Side-chain changes in a minibinder against a NUDIX hydrolase

This site asks a binder to meet two kinds of chemistry at once: largely nonpolar strand surface, and neighboring helix and loop segments that carry charged and polar groups. The target is a NUDIX family hydrolase from the Parcubacteria group, and the binder is a 65-residue minibinder that faces it with two helices. Nothing here is measured in a laboratory: structures are predicted, and each outcome is called from a computed score for the interface.

Target sequence: MLPICTSGIFIRDKKILLGLRSYSGLEYIDGDFRTTPGGRCDEGEEVEATLRREIEEEVGFKTFEIKEKLGVVPGAKKGDMVHVFICDTAEEPILMEPEKFKEWKWFNISAIPDNFINPHILKIIQTLCGSSRYFD

Starting design: SLSSAEIEMLIELVAMRMMELEDMRDEFRREHGGEDSPEWREFMRVYERRMDDLLRIHMKLVRML

Predicted complex (target, then binder):
């Protein structure tokens, strides 16, 4: 079975929450890249439970709404399948894991930085940007 | 009509195909002298079209959930 991962797309006031993380050891990927919060499922863990655990571990959100699933796409690491969810929160991110992430910031969703790590998630975000469904 | 479970299965199959295409791209890159050849440019043109089609199909399936 392929590894299952999660990604939370948090949108507030037309901005998306992105972290800055160093990547090494991946083919053709080396350096600092922007990414959504999330992580790999533990064995037997449900994808939404993983999302809640990883989000609390990385950004400190104890409560948030999972609004809907946006898809399943390949991850930056070969073999990973990433279950992508759109989410909502009133909380502000905390840098819970400074050994992994350099910062968490809100970016204008129409101006995602060039160094976003996952091209498939980027295309999902760009599709959201062109849709009134999630901004009204 | 397709059930939610059937739609989820199709979404997973599309993602698996996207992974297969990525593997083919990486293999091609390793075998054909990197990213500066006419062969690479032609491969990438077809590759990007196929990936765009797969994402479009994926998004349609997601909206059916």
């Amino acid at each position: 079975m392929l590894p299952i991962c999660t990604s939370g797309i948090f949108i507030r006031d037309k901005k998306i929450l992105l972290g800055l993380r160093s990547y090494s050891g991946l083919e053709y990927i080396d350096g600092d890249f922007r990414t959504t919060p999330g992580g790999r499922c533990d064995e037997g863990e449900e994808v939404e439970a993983t999302l809640r655990r990883e989000i609390e571990e990385e950004v400190g959100f104890k409560t948030f709404e999972i609004k809907e699933k946006l898809g399943v796409v390949p991850g930056a690491k070969k073999g990973d399948m990433v279950h992508v969810f759109i989410c909502d929160t009133a909380e502000e991110p905390i840098l819970m894991e400074p050994e992994k992430f350099k910062e968490w910031k809100w970016f204008n969703i129409s101006a995602i930085p060039d160094n976003f790590i996952n091209p498939h998630i980027l295309k999902i975000i760009q599709t959201l940007c062109g849709s009134s469904r999630y901004f009204d | 009509s397709l059930s939610s479970a059937e739609i989820e299965m199709l979404i997973e199959l599309v993602a698996m195909r996207m992974m297969e295409l990525e593997d083919m791209r990486d293999e091609f890159r390793r075998e054909h002298g990197g990213e500066d050849s006419p062969e690479w440019r032609e491969f990438m043109r077809v590759y990007e079209r196929r990936m765009d089609d797969l994402l479009r199909i994926h998004m349609k399936l997601v909206r059916m959930l």

All changes are in the binder. Each variant is made from the running best and compared with it, beginning with the starting design.

(1) E12W/E22Q/R29G/H58L. In binder helix 1, E12 rests on target M81, E22 hydrogen-bonds to target H120, and R29 lies against target Y28. In helix 2, H58 covers target G71 and hydrogen-bonds to the backbone of target V72. The variant underperforms in silico by a wide margin. It cannot be placed reliably on the target, so there are no new contacts to read, and no single change can be blamed.

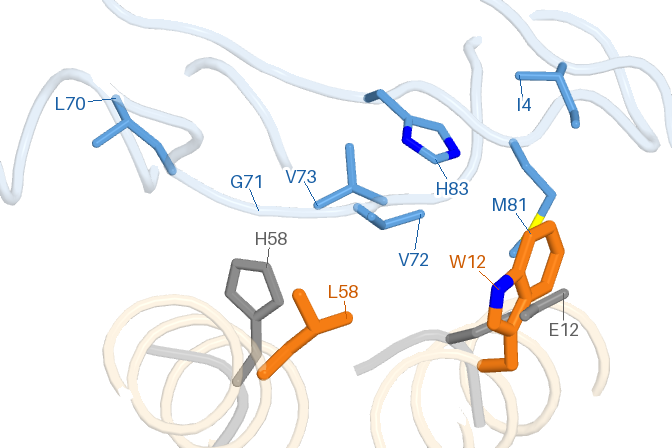
H58L and E12W near target G71, V72 and M81, with old side chains gray, new ones orange and target residues blue, as in all close-ups. Dashes in these pictures mark polar contacts in a single prediction; some don't hold up in repeat predictions, and the text doesn't count them.

(2) A15W/M16L. These helix 1 neighbors touch the target strands, A15 at V72 and M16 at M81. By the score, the variant is far inferior. Its binding mode is uncertain. Tryptophan may be too large for a space occupied by alanine, although the accompanying change at 16 could also contribute.

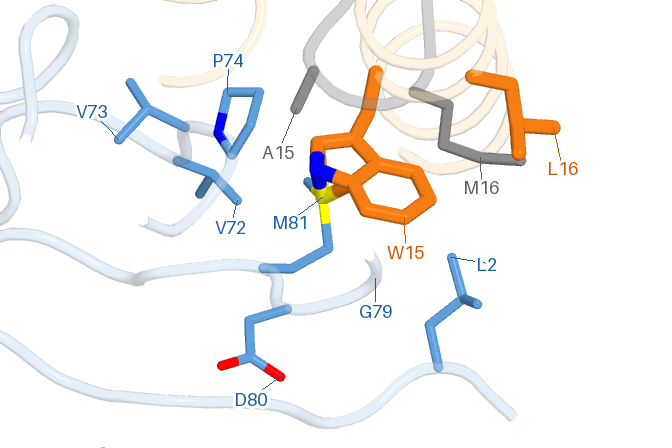
A15W and M16L with target V72, V73, P74 and M81.

(3) M18F. Binder M18, in helix 1, lies against both target P74 and H120. This single change underperforms heavily in silico, leaving no dependable model of the complex. Both side chains are hydrophobic, so shape is the likely cause: flexible methionine can bend between the two target residues where a rigid ring may not fit.

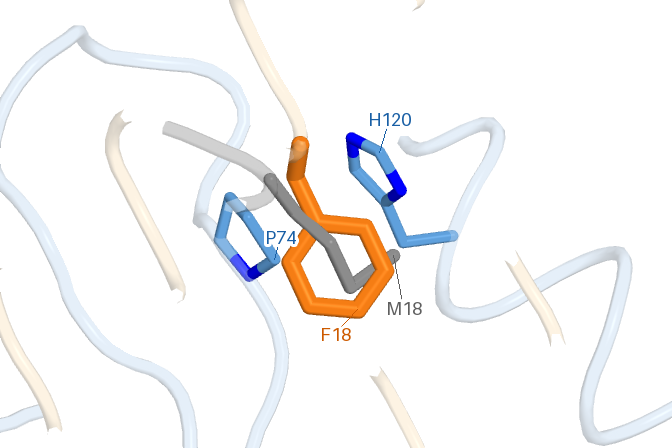
M18F with target P74 and H120.

(4) M59L. In helix 2, M59 contacts T127 on the target helix. The variant is about level by the score and is not kept. The shorter leucine only grazes that threonine, which suggests that a close contact there adds little.

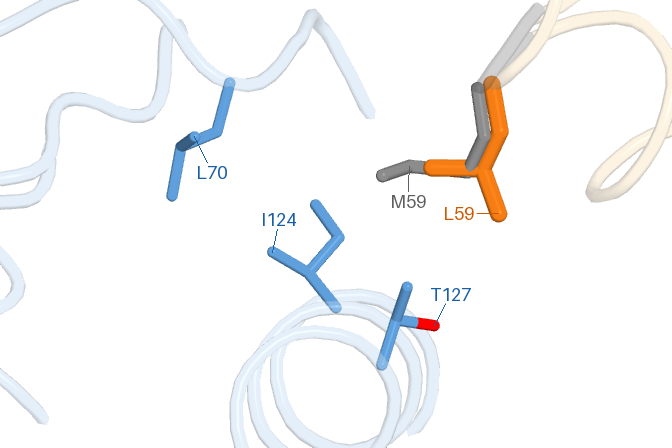
M59L with target L70, I124 and T127.

(5) D52E. Binder D52, also in helix 2, forms a salt bridge with target K123. In silico the variant performs much like the running best, which is retained. Glutamate keeps the charge but makes no persistent contact with the target, so this particular ion pair appears dispensable.

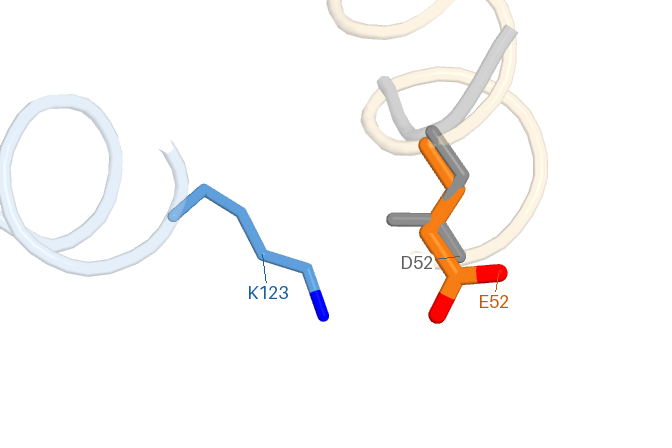
D52E with target K123.

(6) I11K/R30K. In helix 1, I11 touches target V72, while R30 forms a salt bridge with target E27 and sits near the like-charged target K78. The pair is far inferior by the score, and the binder finds no well-defined position. A charge placed against valine is a plausible cause, but lysine at 30 may also pair less well than arginine.

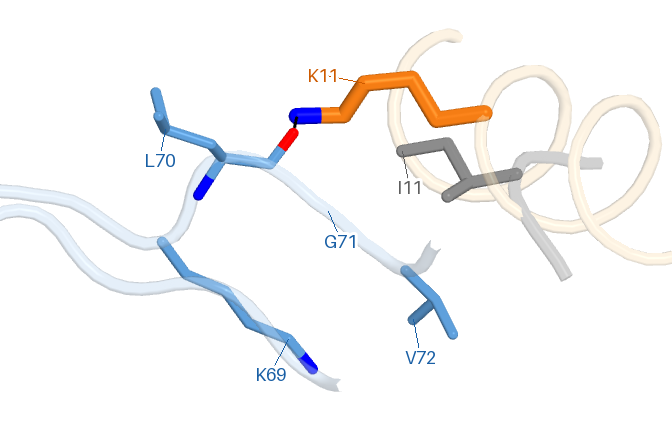
I11K with target K69, L70, G71 and V72.

(7) E22H/V62I. Binder E22 leans on target H120 and hydrogen-bonds to it, and V62, near the end of helix 2, meets target L70. A large shortfall in silico follows. With the docking uncertain, contacts cannot explain it. Either the ring at 22 or the extra carbon at 62 might crowd the interface.

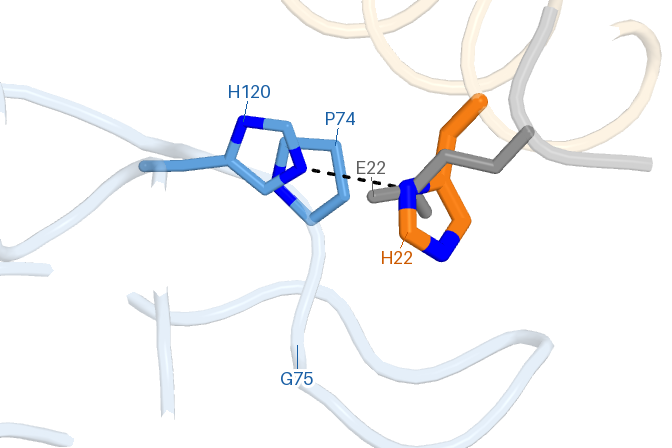
E22H with target P74, G75 and H120.

(8) M19Q. From helix 1, M19 reaches into a patch formed by target L2, P74, G79 and M81. The score rates the variant far inferior, and no trustworthy arrangement emerges. Glutamine is similar in length to methionine, so its polarity is the probable fault: an amide here would give up water with few hydrogen-bond partners to replace it.

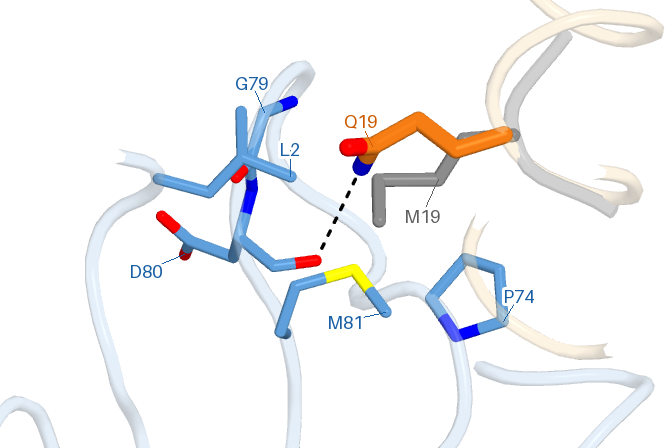
M19Q with target L2, P74, G79 and M81.

(9) H58L. Binder H58 sits over target G71 and hydrogen-bonds to the backbone of target V72. The variant outperforms in silico and becomes the running best. Leucine gives up the hydrogen bond and lies against both strand residues. Binder L55 and M59 now reach target I124, and V62 reaches target K69, while A15 loosens from target V72. A nonpolar side chain seemingly lets helix 2 settle more closely. The loss in variant 1, which includes H58L, therefore probably stems from its other changes.

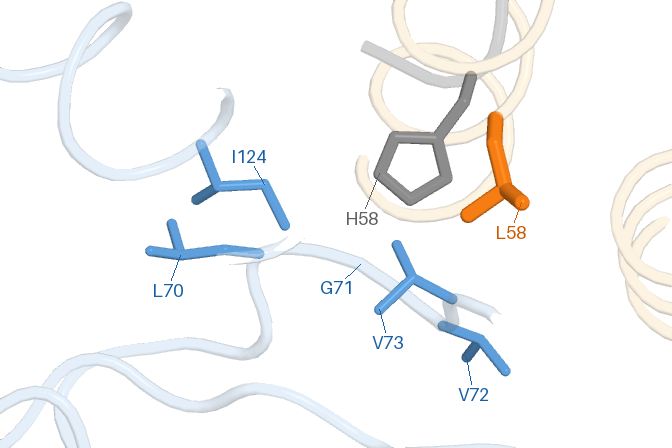
H58L with target G71, V72, V73 and I124.

(10) A15V/R29M/E35R/V62H. Binder A15 now only brushes target V72, P74 and M81. R29 rests on target Y28, E35 lies in a loop with no lasting target contact, and V62 meets target K69, L70 and G71. This variant is inferior by the score and is set aside. V15 engages target V72, V73, P74 and M81, M29 and H62 keep their predecessors' partners, and R35 stays clear. Binder M19 gains target G79, but I11, L55 and L58 lose target V72, I124 and G71, respectively. Those losses may outweigh the fuller contact at 15, though their source is not isolated.

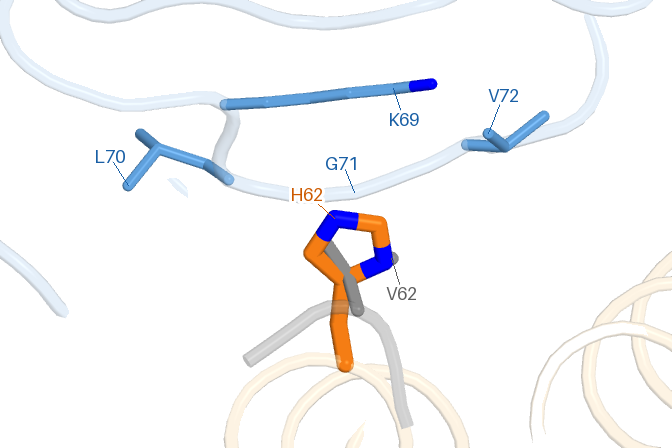
V62H with target K69, L70, G71 and V72.

(11) D26S/M51Y. In helix 1, D26 forms a salt bridge with target K78 and lies near the like-charged target E27. In helix 2, M51 skims target H120. The variant greatly underperforms in silico and has no reliable bound geometry. Removing the ion pair, forcing a ring against the histidine, or both could be responsible.

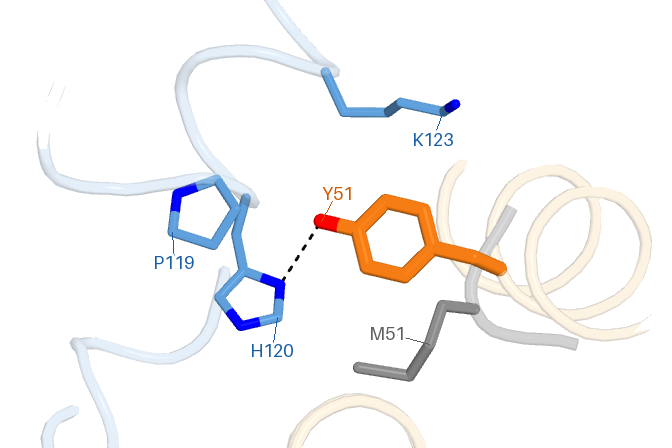
M51Y with target P119, H120 and K123.

(12) D23E/D26G/R30K/L58K. Binder D23 and D26 both pair with target K78, R30 pairs with target E27, and L58 covers target G71 and V72. By the score, the result is far inferior, and its placement is unresolved. The changes alter the salt-bridge network, put helix-weakening glycine into helix 1 and bring a charge to a nonpolar strand surface. Any of these could account for the loss.

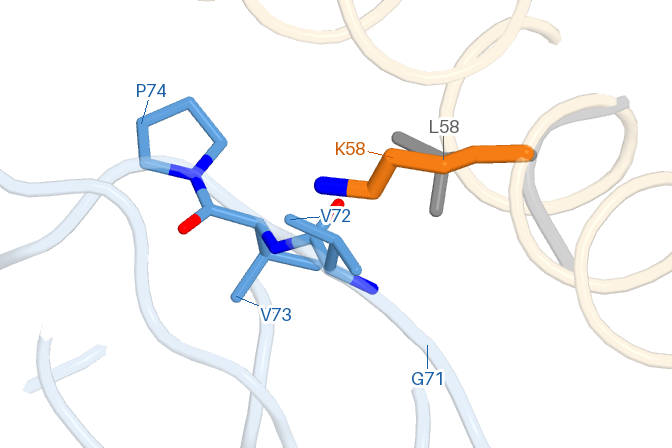
L58K with target G71, V72, V73 and P74, the variant being laid onto the earlier design's pose.

(13) S3T/M19F/R29F/E48N. Binder S3, in the opening loop, and E48, in helix 2, make no sustained target contact. M19 touches target L2, P74 and M81, and R29 touches target Y28. Together the changes underperform sharply in silico. No credible complex is predicted, which leaves open whether either phenylalanine, or a change away from the interface, is at fault.

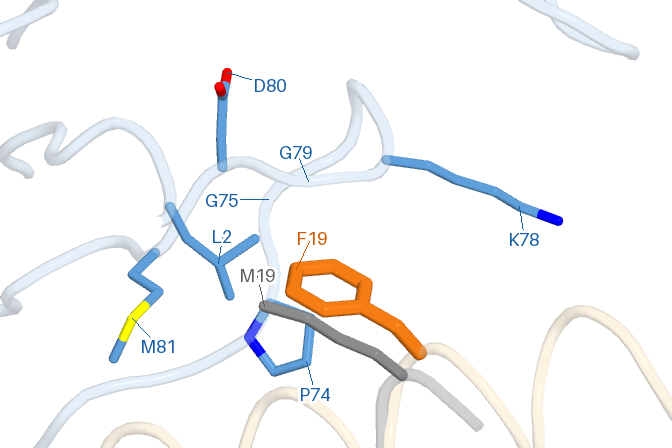
M19F with target L2, P74, G79 and M81.

(14) A15L/L55V. Binder A15 is in marginal contact with target V72, P74 and M81, and L55 lies against target K123 and I124. The variant is far superior by the score and becomes the running best. L15 spreads over target V72, V73, P74 and M81, while V55 meets target V73, H120 and K123. Binder D52 trades its salt bridge with target K123 for simple contact, and R56 comes against that lysine despite their like charges. Binder I11 loses target V72, and M19 loses target M81. Enlarging one side chain while trimming another plausibly seats both helices better around target V73, but the two share the credit.

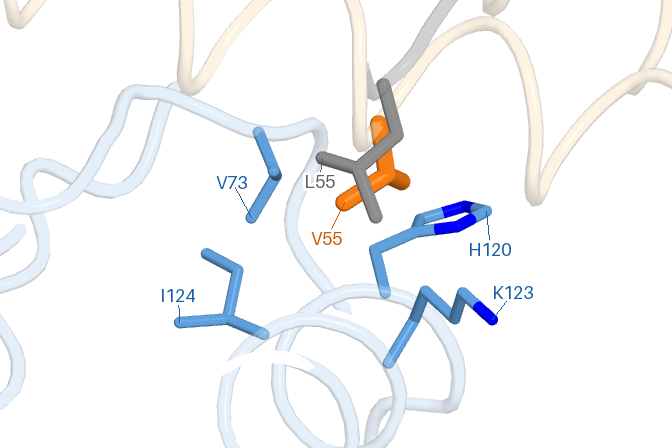
L55V with target V73, H120, K123 and I124.

(15) M18Y/E22Q. Binder M18 contacts target P74 and H120, and E22 hydrogen-bonds to the same histidine. In silico the variant underperforms by a large margin, with no convincing docked structure. The resemblance to variant 3 points toward the aromatic ring at 18, although E22Q is not tested alone.

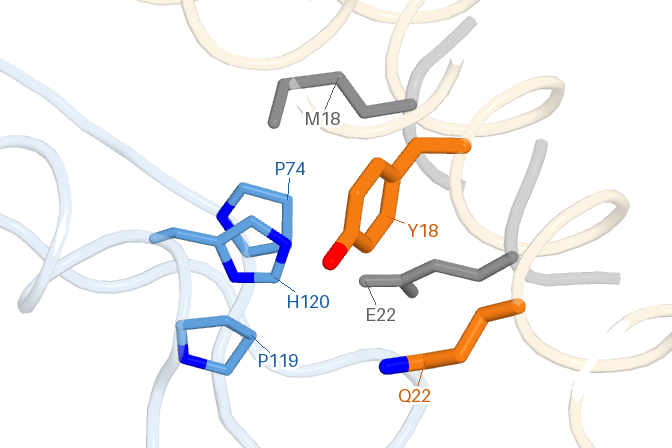
M18Y and E22Q with target P74, P119 and H120.

(16) M18F/V55L. Binder M18 spans target P74 and H120, and V55 sits against target V73, H120 and K123. The score places this pair as far inferior. The binding mode is again indeterminate. Because M18F is harmful alone in the starting design, it may suffice as an explanation, and little can be inferred about restoring leucine at 55.

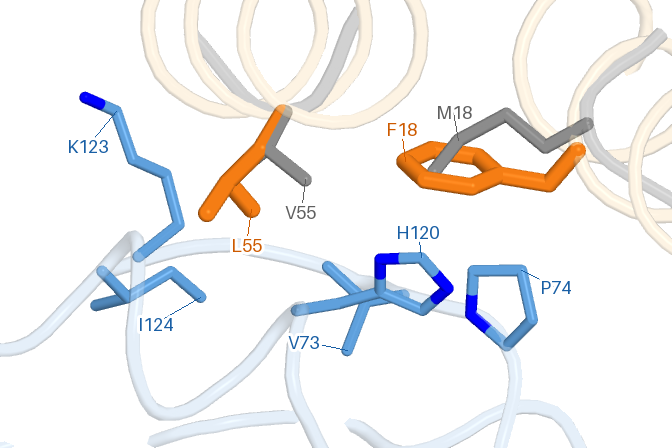
V55L and M18F with target V73, P74, H120 and K123, the variant being laid onto the earlier design's pose.

(17) M19F/E22Q/E48N/R56D. In the running best, M19 retains only its contact with target L2, E22 hydrogen-bonds to target H120, E48 has no steady partner, and R56 abuts the like-charged target K123. The variant outperforms in silico and is carried forward. F19 covers target L2, P74, G79 and M81, and D56 forms a salt bridge with target K123. Q22 loses the hydrogen bond and only lightly touches target P74 and H120, while N48 stays out of contact. Refilling the nonpolar patch and replacing repulsion with attraction are the likely gains, though neither is isolated. M19F, E22Q and E48N all occur in earlier losing variants, so their effect there may depend on companion changes or on the surrounding sequence.

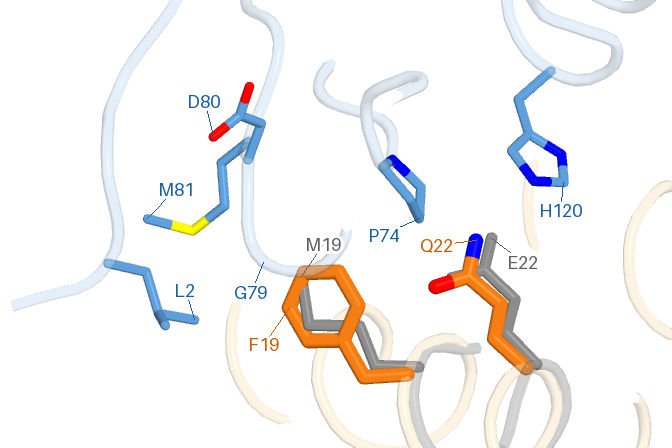
M19F and E22Q with target L2, P74, G79, M81 and H120.

Variant 17 is the overall best, carrying A15L/M19F/E22Q/E48N/L55V/R56D/H58L. It is far superior to the starting design by the score, and its interface is predicted with confidence.

Final design: SLSSAEIEMLIELVLMRMFELQDMRDEFRREHGGEDSPEWREFMRVYNRRMDDLVDILMKLVRML

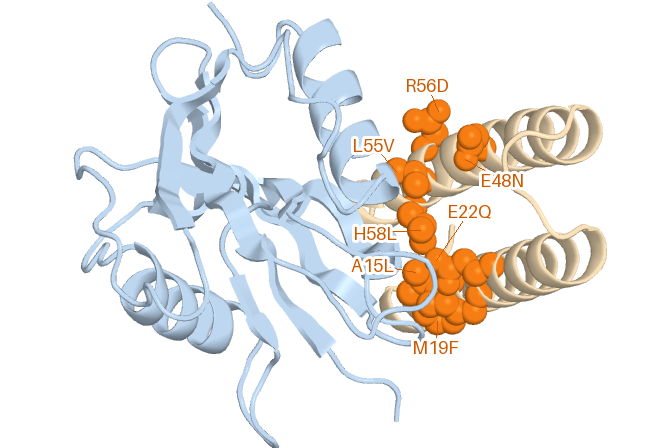
The whole final complex, with the target pale blue, the binder pale orange and side chains that differ from the start as orange spheres.

The predictions favor a nonpolar center with closely matched side-chain sizes. Binder position 15 suits leucine over target V72, V73, P74 and M81. Position 19 needs a large hydrophobic residue for the patch at target L2, P74, G79 and M81, and position 18 favors flexible methionine between target P74 and H120. On helix 2, the favored set is compact valine at 55, in combination with L15, together with M51 by target H120, M59 by target I124 and T127, and V62 along target K69 to G71. Leucine is preferred to histidine at 58, although it is not among the final design's main contacts.

At the rim, the predictions favor complementary charges: binder D23 and D26 for target K78, R30 for target E27, and D56 for target K123, with R29 resting on target Y28. The salt bridge from 52 and the hydrogen bond from 22 appear expendable. The clearest things to avoid are an aromatic ring at 18 and a polar amide at 19. Tryptophan at 15, tyrosine at 51, lysine at 11 or 58, and loss of the acid at 26 are also suspect, but the computed evidence against them comes only from combined changes.